# Shaping a minibinder against a bacterial DUF1643 protein

The target was a bacterial DUF1643 domain-containing protein, or possibly one domain of it: MKSSAIFSEDRQYRYLLEREWDSTRPNVLFICMNPSIANETENDPTATRCINFAKSWGFGSLSMMNLYAYIDTYQKNMWNDDVDPVGVDNDIKIIEVAKKSDKVVVAWGNNVFHHRAKELFNKLSKENIELWCFKINKSGMPAHPLYQKGDTVLIKYEIT

The starting design was a minibinder of 64 residues: MRELSEKDREIIRAIAEEMIENDNIDEDEFDELLKKNGIAEEDYFFAYAEMEEAWDEYVRRRRR

Computed backbone of the complex, before any changes:
């Protein structure tokens, strides 16, 4: 499996994680909540879950990005007043990767600020990027991958 | 800085562990159970952190 990642210079932000296991198959982008691990070769539970979904759906590679690029296991520090949880390059990089992806899945869950989620959705929508998800929660947010059964299929996502 | 009371943490962990044990993790149901048990909405970020910790512990135990 080929592995790579893009970090900020101080490595406090992980903007992109990539895994490839079959170069002849399409790519899927997952946009989740935030990264928890600060290295390019180790998968956190969310990344492992998403790789298994991508394989089961017939994809050959995964790109993982997040609504918040700040690396924080269990979100202990990212909500502090002096922290920017998003990262200055995050949205620009998300748009660039999403344009190259064969399918884009949003999966950040309920545990986000809704104005931030709407902000990214609007940017992706302006680029005519079709979005998919596991399910749409009552909150209007797309469900997080950790909590989904392995045989789940994707549906189109629209924010309201 | 705001933090969970020990009582609230114990309530939240019990909810999370029951949902995990029953293989029935649903974010909307979790939110409803938090509200039903009197957890303030401003603490939901901390509540989700407790659920993620409980999930990681469960997964670690099942690696055997």
């Amino acid at each position: 499996m080929k592995s790579s990642a893009i970090f900020s210079e101080d490595r406090q932000y992980r903007y992109l994680l990539e895994r490839e296991w079959d170069s002849t198959r399409p790519n899927v982008l997952f946009i989740c909540m935030n990264p928890s691990i600060a290295n390019e070769t180790e998968n956190d539970p969310t990344a492992t879950r998403c790789i298994n979904f991508a394989k089961s759906w017939g994809f050959g590679s995964l790109s993982m990005m997040n609504l918040y690029a700040y690396i924080d296991t269990y979100q202990k520090n990212m909500w502090n007043d002096d922290v920017d949880p998003v990262g200055v390059d995050n949205d620009i990089k998300i748009i660039e990767v999403a344009k190259k992806s064969d399918k884009v899945v949003v999966a950040w869950g309920n545990n986000v600020f809704h104005h931030r989620a709407k902000e990214l959705f609007n940017k992706l929508s302006k680029e005519n990027i079709e979005l998919w998800c596991f399910k749409i929660n009552k909150s209007g947010m797309p469900a997080h991958p950790l909590y989904q059964k392995g045989d789940t299929v994707l549906i189109k996502y629209e924010i309201t | 800085m705001r933090e969970l009371s020990e009582k609230d943490r114990e309530i939240i962990r019990a909810i999370a562990e029951e949902m995990i044990e029953n293989d029935n993790i649903d974010e909307d149901e979790f939110d409803e159970l938090l509200k039903k048990n009197g957890i303030a909405e401003e603490d939901y970020f901390f509540a989700y952190a407790e659920m993620e910790e409980a999930w990681d512990e469960y997964v670690r135990r099942r690696r055997r």

Every structure and binding effect described here was predicted by computation, and none was measured.

The site consisted mostly of target loops. A polar patch included Asn110, Asn111, Lys135, Asn137 and Lys138. Beside it ran a stretch carrying His144, Leu146 and Tyr147, while another loop presented Tyr74, Gln75 and Lys76. The binder met these with its second helix, the loop leading into it, and its third helix. Each trial was built on, and compared with, the best design so far, which we will call the reference.

## The binder's loop and the helices that follow it

Trial 1 made the changes I25L and F45A. In the binder's loop, Ile25 had rested on target Tyr147, while Phe45, in the third helix, lay against target Trp79, Asn111, Val112 and Phe113. Following these changes, the complex was predicted to be more stable, and both were carried forward. Leu25 stayed on Tyr147, Ala45 only grazed Trp79 and Asn111, and binder Asp28 lost a hydrogen bond to target Asn110. Perhaps the large ring had hindered seating, but the contacts alone did not explain the gain.

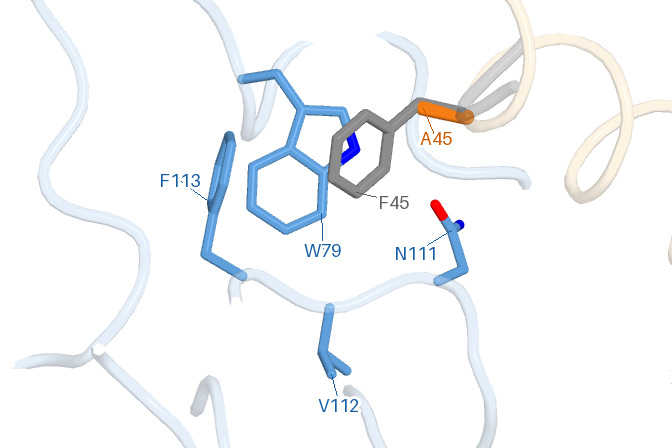
F45A, with the old side chain in gray, the new one in orange, and target Trp79, Asn111, Val112 and Phe113 in blue. In every panel, a dashed line is a polar contact in that particular model; the description keeps to bonds found in a majority of the models.

Trial 2 combined D26Y and R63H. The loop's Asp26 had formed a salt bridge with target Lys135; Arg63, late in the third helix, had no lasting contact. The computed verdict was detrimental, and the reference stood. Tyr26 merely brushed target Lys135, Tyr147 and Lys149, and His63 found no regular partner. Losing the charge pair was a plausible cause.

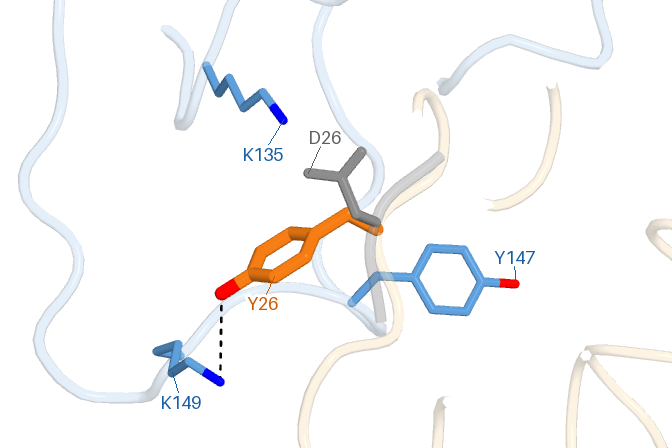
D26Y beside target Lys135, Tyr147 and Lys149.

Trial 3 brought D31E and Y48L. Asp31, in the second helix, had hydrogen-bonded to target Asn110, and Tyr48, in the third, had leaned on target Asn111 and Tyr147. Of the two designs, the better predicted binder was the variant, which became the reference. Glu31 bonded to both Asn110 and Asn111, and Leu48 met target His144 and Tyr147. In the binder's loop, Asp23 gained target Lys149, Leu25 gained Gln148, and Asp26 formed a backbone-to-backbone hydrogen bond with Tyr147. The third helix gave up some contact with target Tyr74 and Gln75. A longer acid and a smaller hydrophobic group may together have let the binder settle differently.

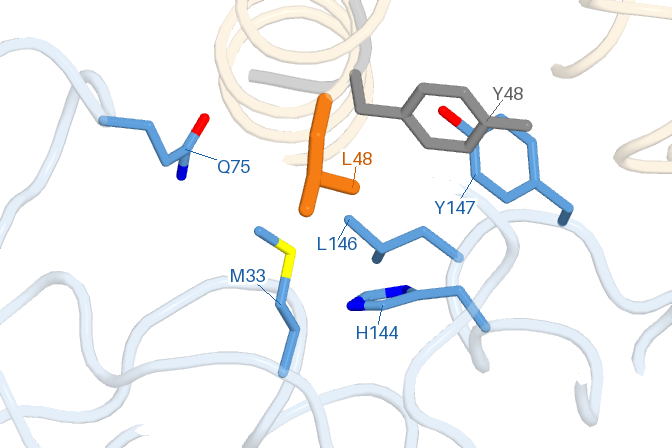
Y48L, with the old binder laid onto the new pose, near target Met33, Gln75, His144, Leu146 and Tyr147.

## The acidic cluster and its neighbours

Trial 4 introduced D23F and E31L. Binder Asp23 had lain against target Lys149, and Glu31 had bonded to target Asn110 and Asn111. With these changes, the modelled complex was far less stable. The binder could not be placed reliably, leaving no new contacts to read. Leucine cannot hydrogen-bond through its side chain, and phenylalanine offers lysine no opposite charge, so either could have contributed.

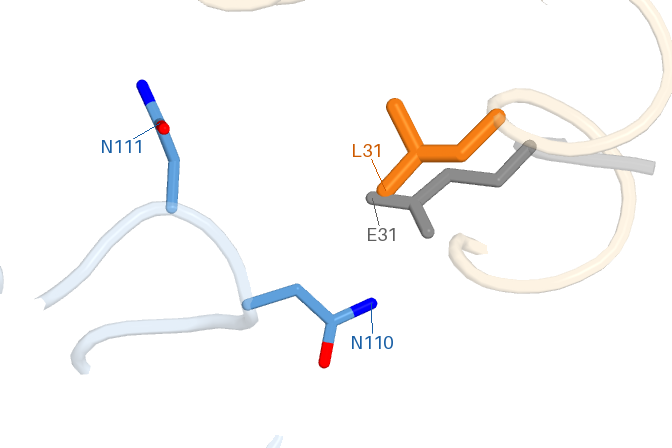
E31L with target Asn110 and Asn111.

Trial 5 paired E27R with E52I. Glu27, at the start of the second helix, had nestled against target Gly109, Asn110 and Tyr147, hydrogen-bonding to Asn137 and the backbones of Asn110 and His144. Glu52, in the third helix, had bonded to target Thr46 and touched Pro45 and Leu146, near the like-charged Asp44. The prediction for this variant was strongly detrimental, and its position was uncertain. Arginine, a long, positive hydrogen-bond donor, probably made a poor substitute for an acceptor, while isoleucine could not keep the bond to Thr46.

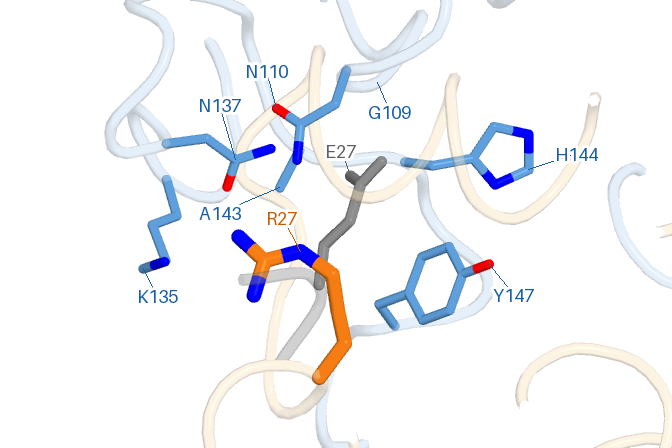
E27R, laid onto the earlier pose, among target Gly109, Asn110, Asn137, His144 and Tyr147.

Trial 6 tried E27Y and M51Y, replacing that same hydrogen-bonded glutamate and a third-helix methionine that lay on target Leu146 and Tyr147. Between reference and variant, the better predicted binder was the reference, by far. No dependable arrangement emerged. The rigid rings may have fitted badly where flexible chains had been.

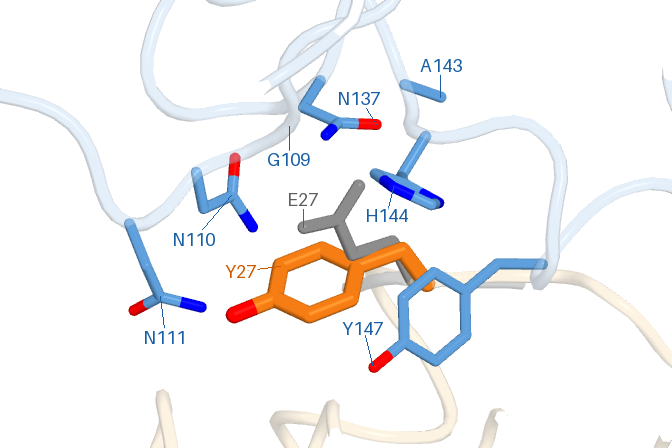
E27Y, laid onto the earlier pose, with target Asn110, Asn137, His144 and Tyr147.

Trial 7 made D28E and L48F. Asp28, in the second helix, had paired with target Lys135, touched Asn137 and Lys138, and hydrogen-bonded to the Lys138 backbone and, in this reference, to Asn110. Leu48 had rested on target His144 and Tyr147. After the changes, the complex was expected to be much less stable. Its geometry was unresolved, so crowding by the larger side chains remained a guess.

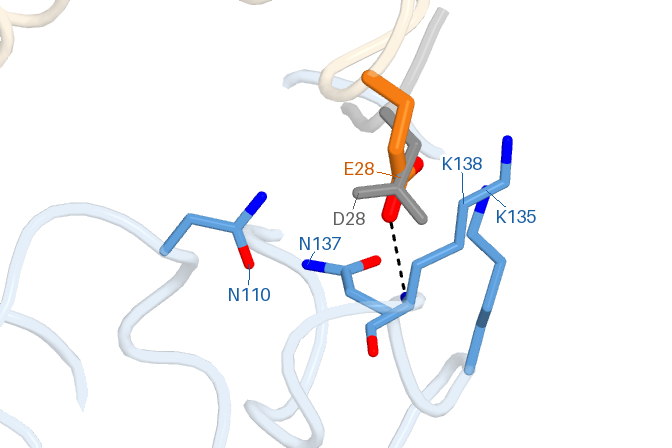
D28E beside target Asn110, Lys135, Asn137 and Lys138.

Trial 8 repeated D28E in that polar patch, now with A49V, where the third helix touched target Tyr74. The computed verdict was heavily detrimental. Val49 reached target Thr73 as well as Tyr74, and Glu28 kept the aspartate's contacts except the bond to Asn110. The bonds from binder Asp26 to target Tyr147 and from binder Glu31 to target Asn111 also disappeared. Extra bulk at either position may have nudged the binder out of register.

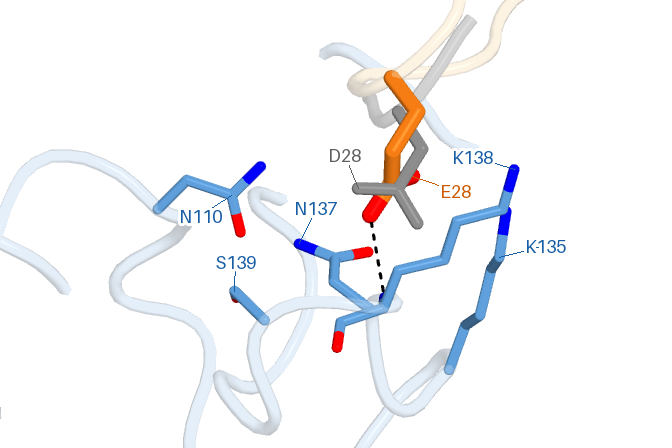
D28E with target Asn110, Lys135, Asn137, Lys138 and Ser139.

## Around target Tyr147

Trial 9 combined D26W and M51E. Binder Asp26 had held target Lys135 and the Tyr147 backbone, and Met51 had covered target Leu146 and Tyr147. Of the pair, the reference was predicted to bind far better. The variant found no convincing placement, plausibly because it both removed a salt bridge and put a charge against a hydrophobic surface.

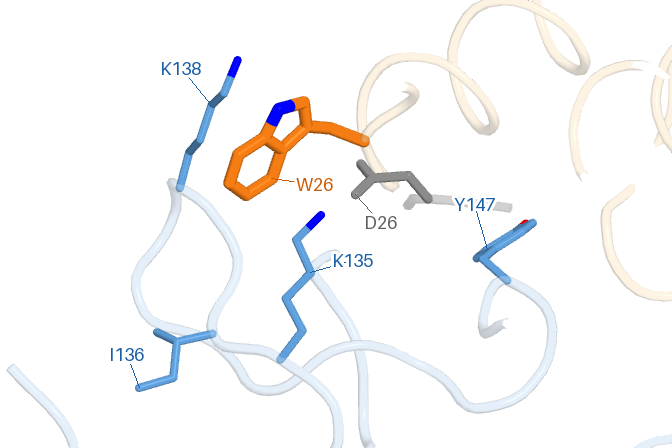
D26W near target Lys135, Ile136, Lys138 and Tyr147.

Trial 10 put D23W and L25Y into the binder's loop, where Asp23 had touched target Lys149 and Leu25 had touched Tyr147 and Gln148. Following these changes, predicted stability of the complex fell sharply. How the partners met was unclear; the loop may have lain too close to the target to accommodate both rings.

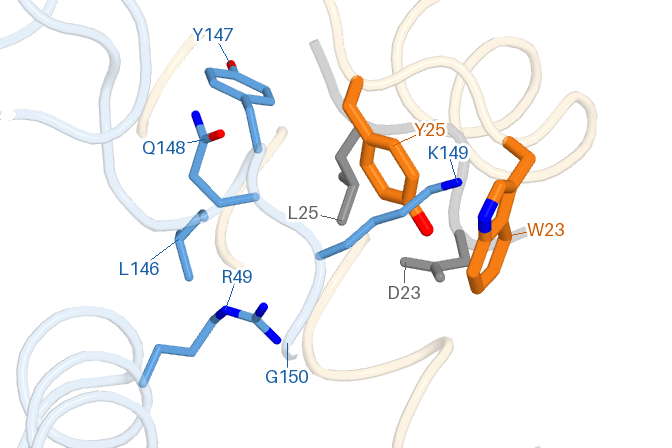
L25Y and D23W with target Arg49 and the stretch from Leu146 to Gly150.

Trial 11 made E27D and M51F. Both old side chains had touched target Tyr147, with Glu27 also linking the Asn110 and His144 backbones. The variant was computed to be strongly detrimental to binding. Phe51 kept the methionine's partners, and Asp27 still bonded to target Asn137 and His144 but no longer reached Gly109 or Asn110. Although binder Asp56 gained target Pro45, Asp26 lost its backbone bond to Tyr147, Asp28 its salt bridge, and Glu31 its bond to Asn111. This suggested that reach mattered at position 27 as well as charge, though Phe51 could have shared the blame.

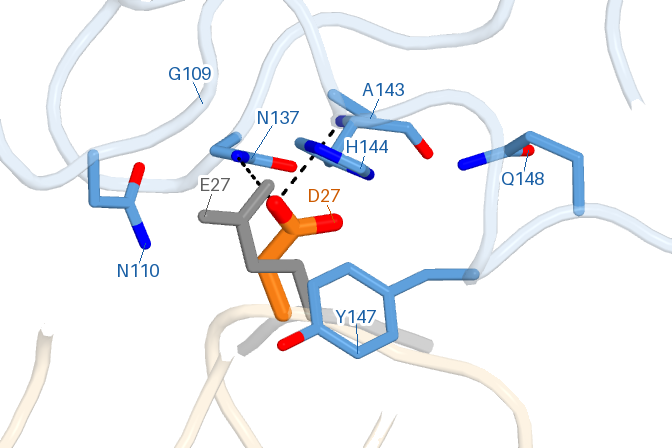
E27D among target Gly109, Asn110, Asn137, Ala143, His144 and Tyr147.

Trial 12 introduced E27A and D28S, at the neighbouring acids that had both engaged target Asn110 and Asn137. The better predicted binder of the two designs was the reference, by a wide margin. The variant's position could not be trusted. Small side chains were unlikely to clash, so missing charge and hydrogen bonds seemed the likelier explanation.

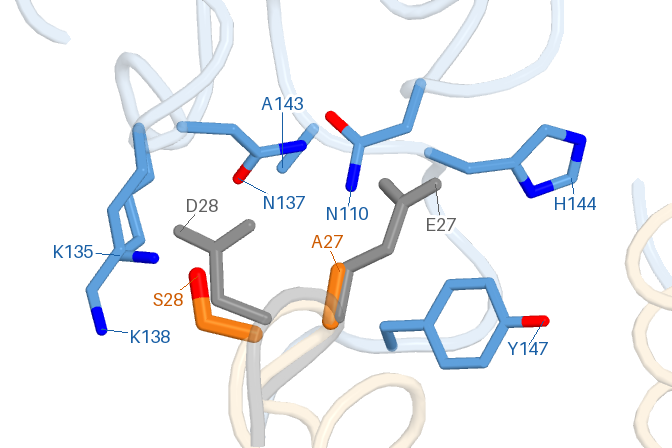
E27A and D28S, laid onto the earlier pose, with target Asn110, Lys135, Asn137, Lys138 and His144.

Trial 13 paired L25F with Y44W. Leu25 had rested on target Tyr147 and Gln148, while Tyr44, in the third helix, had only skimmed target Asn111. With these changes, the modelled complex was much less stable. Phe25 added target Lys149, and Trp44 remained marginal. As in trial 11, binder Asp26 lost its backbone bond, Asp28 its salt bridge, and Glu31 its bond to Asn111. Added bulk may again have displaced the polar contacts.

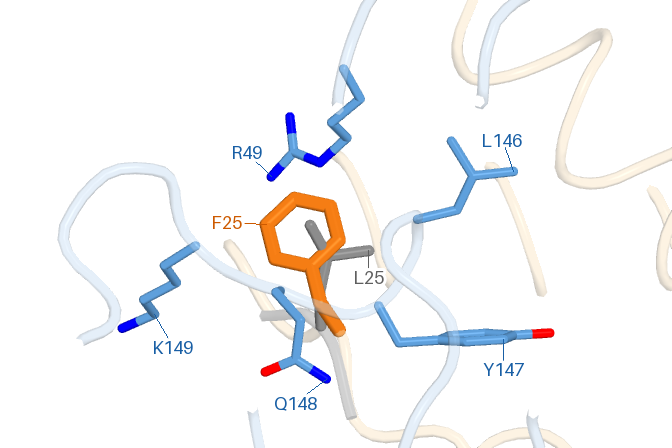
L25F beside target Arg49, Leu146, Tyr147, Gln148 and Lys149.

## The target's asparagines and the facing helices

Trial 14 combined E27W and D28E, where Glu27 had bonded to the target's His144 backbone and Asp28 had paired with Lys135. The predicted verdict was severely detrimental, with no clear binding arrangement. Tryptophan probably could not reproduce the glutamate's hydrogen bonds, and a longer acid next door apparently did not compensate.

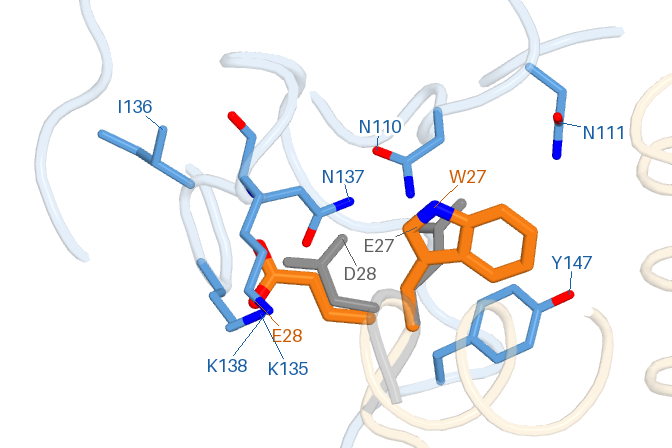
E27W and D28E, laid onto the earlier pose, near target Asn110, Lys135, Asn137, Lys138 and Tyr147.

Trial 15 made D28T and A47Y. Asp28 had linked target Asn110, Lys135 and Lys138, whereas Ala47, in the third helix, had scarcely met target Tyr147. Between the two designs, the reference was expected to bind far better. The variant could not be located with any certainty. Threonine's lack of charge, tyrosine's size, or both may have been responsible.

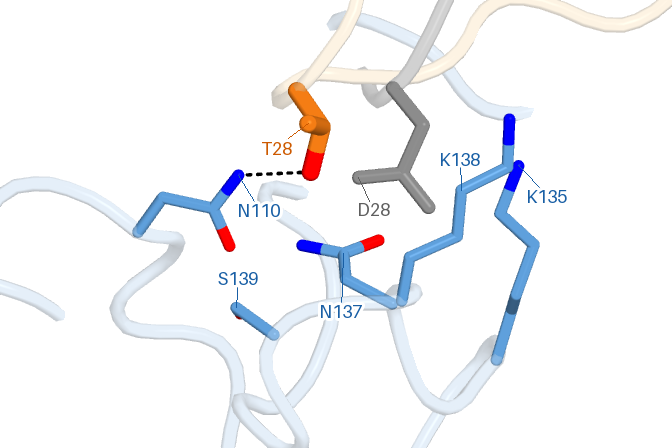
D28T with target Asn110, Lys135, Asn137, Lys138 and Ser139.

Trial 16 brought E27H and D28L to the acids held by target Asn110, Lys135 and Asn137. Following these changes, the complex was predicted to be far less stable, and its structure was left in doubt. Losing both carboxylates from a patch rich in hydrogen-bond donors was the likely reason.

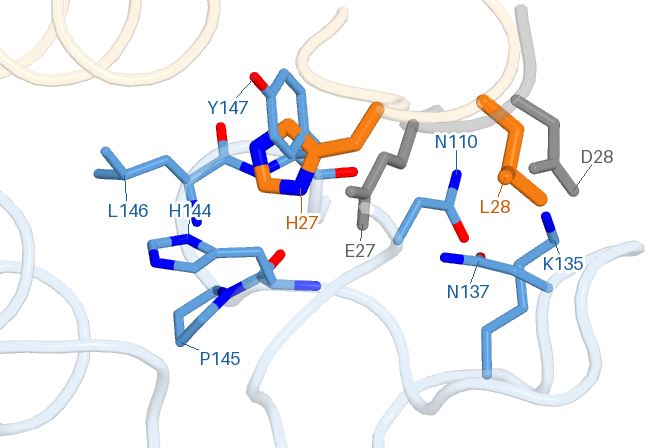
E27H and D28L, laid onto the earlier pose, with target Asn110, Lys135, Asn137, His144 and Tyr147.

Trial 17 tried L34A and Y44L. Leu34, in the second helix, had made no consistent target contact, and Tyr44 had just grazed target Asn111. The computed verdict was beneficial, and both changes entered the reference. Ala34 likewise had no regular partner, and Leu44 only brushed Asn111. Elsewhere, binder Ala45 settled onto Asn111, Leu48 left target Tyr147, and Asp23 came near the like-charged target Asp151. These contacts offered no clear explanation, though smaller side chains may have altered how the helices sat together.

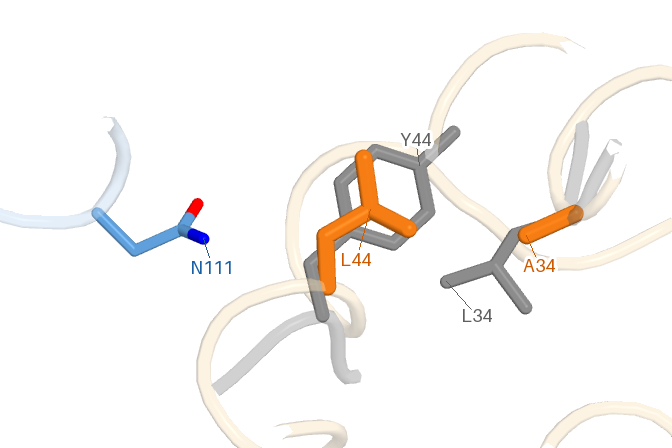
Y44L and L34A with target Asn111.

Trial 18 combined E27H and W55E. Glu27 had retained its bonds to target Asn110, Asn137 and His144. Trp55, in the third helix, had lain on target Arg49 and Leu146 and hydrogen-bonded to the Leu146 backbone. Of the two designs, the far better predicted binder was the reference. No credible placement emerged for the variant, perhaps because it gave up both a polar anchor and a broad aromatic surface.

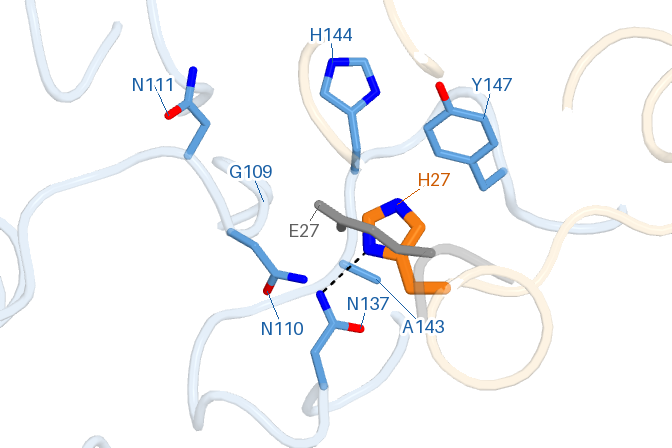
E27H among target Gly109, Asn110, Asn137, His144 and Tyr147.

## The interface as a whole

The best design came from trial 17, carried I25L, D31E, L34A, Y44L, F45A and Y48L, and was predicted to bind far better than the start, with a confidently modelled interface: MRELSEKDREIIRAIAEEMIENDNLDEDEFEELAKKNGIAEEDLAFALAEMEEAWDEYVRRRRR

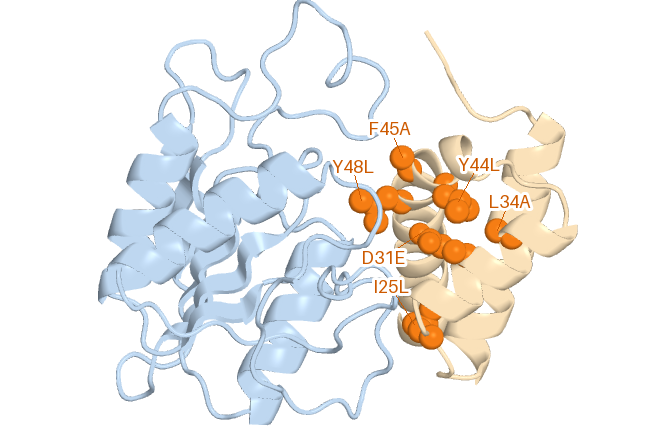
The whole final complex, with the target in pale blue, the binder in pale orange, and side chains that differ from the start as orange spheres.

So what did this target want? Every trial changed two residues, so the lessons for single positions remained inferences. The predictions favored a cluster of binder acids facing the target's asparagines, lysines and exposed backbone. Glu27 reached Asn110, Asn137 and His144; Asp26 and Asp28 paired with Lys135; and Glu31 spanned Asn110 and Asn111. Length seemed to matter along with charge, since every variant altering position 27 or 28 fared far worse, even when one acid replaced the other.

Beside that cluster, the predictions favored moderate hydrophobic side chains, binder Leu25, Leu48 and Met51, along the target's stretch from His144 to Gln148. The best design also kept Trp55 on target Arg49 and Leu146, Glu52 bonded to Thr46, and Asp23 against Lys149. Smaller residues at binder positions 34, 44 and 45 accompanied gains.

What the predictions disfavored was removing those acids or introducing aromatic rings at the interface. Extra packing did not pay when the hydrogen bonds from the binder's Asp26 backbone to target Tyr147, and from its Glu31 to target Asn111, were lost along the way.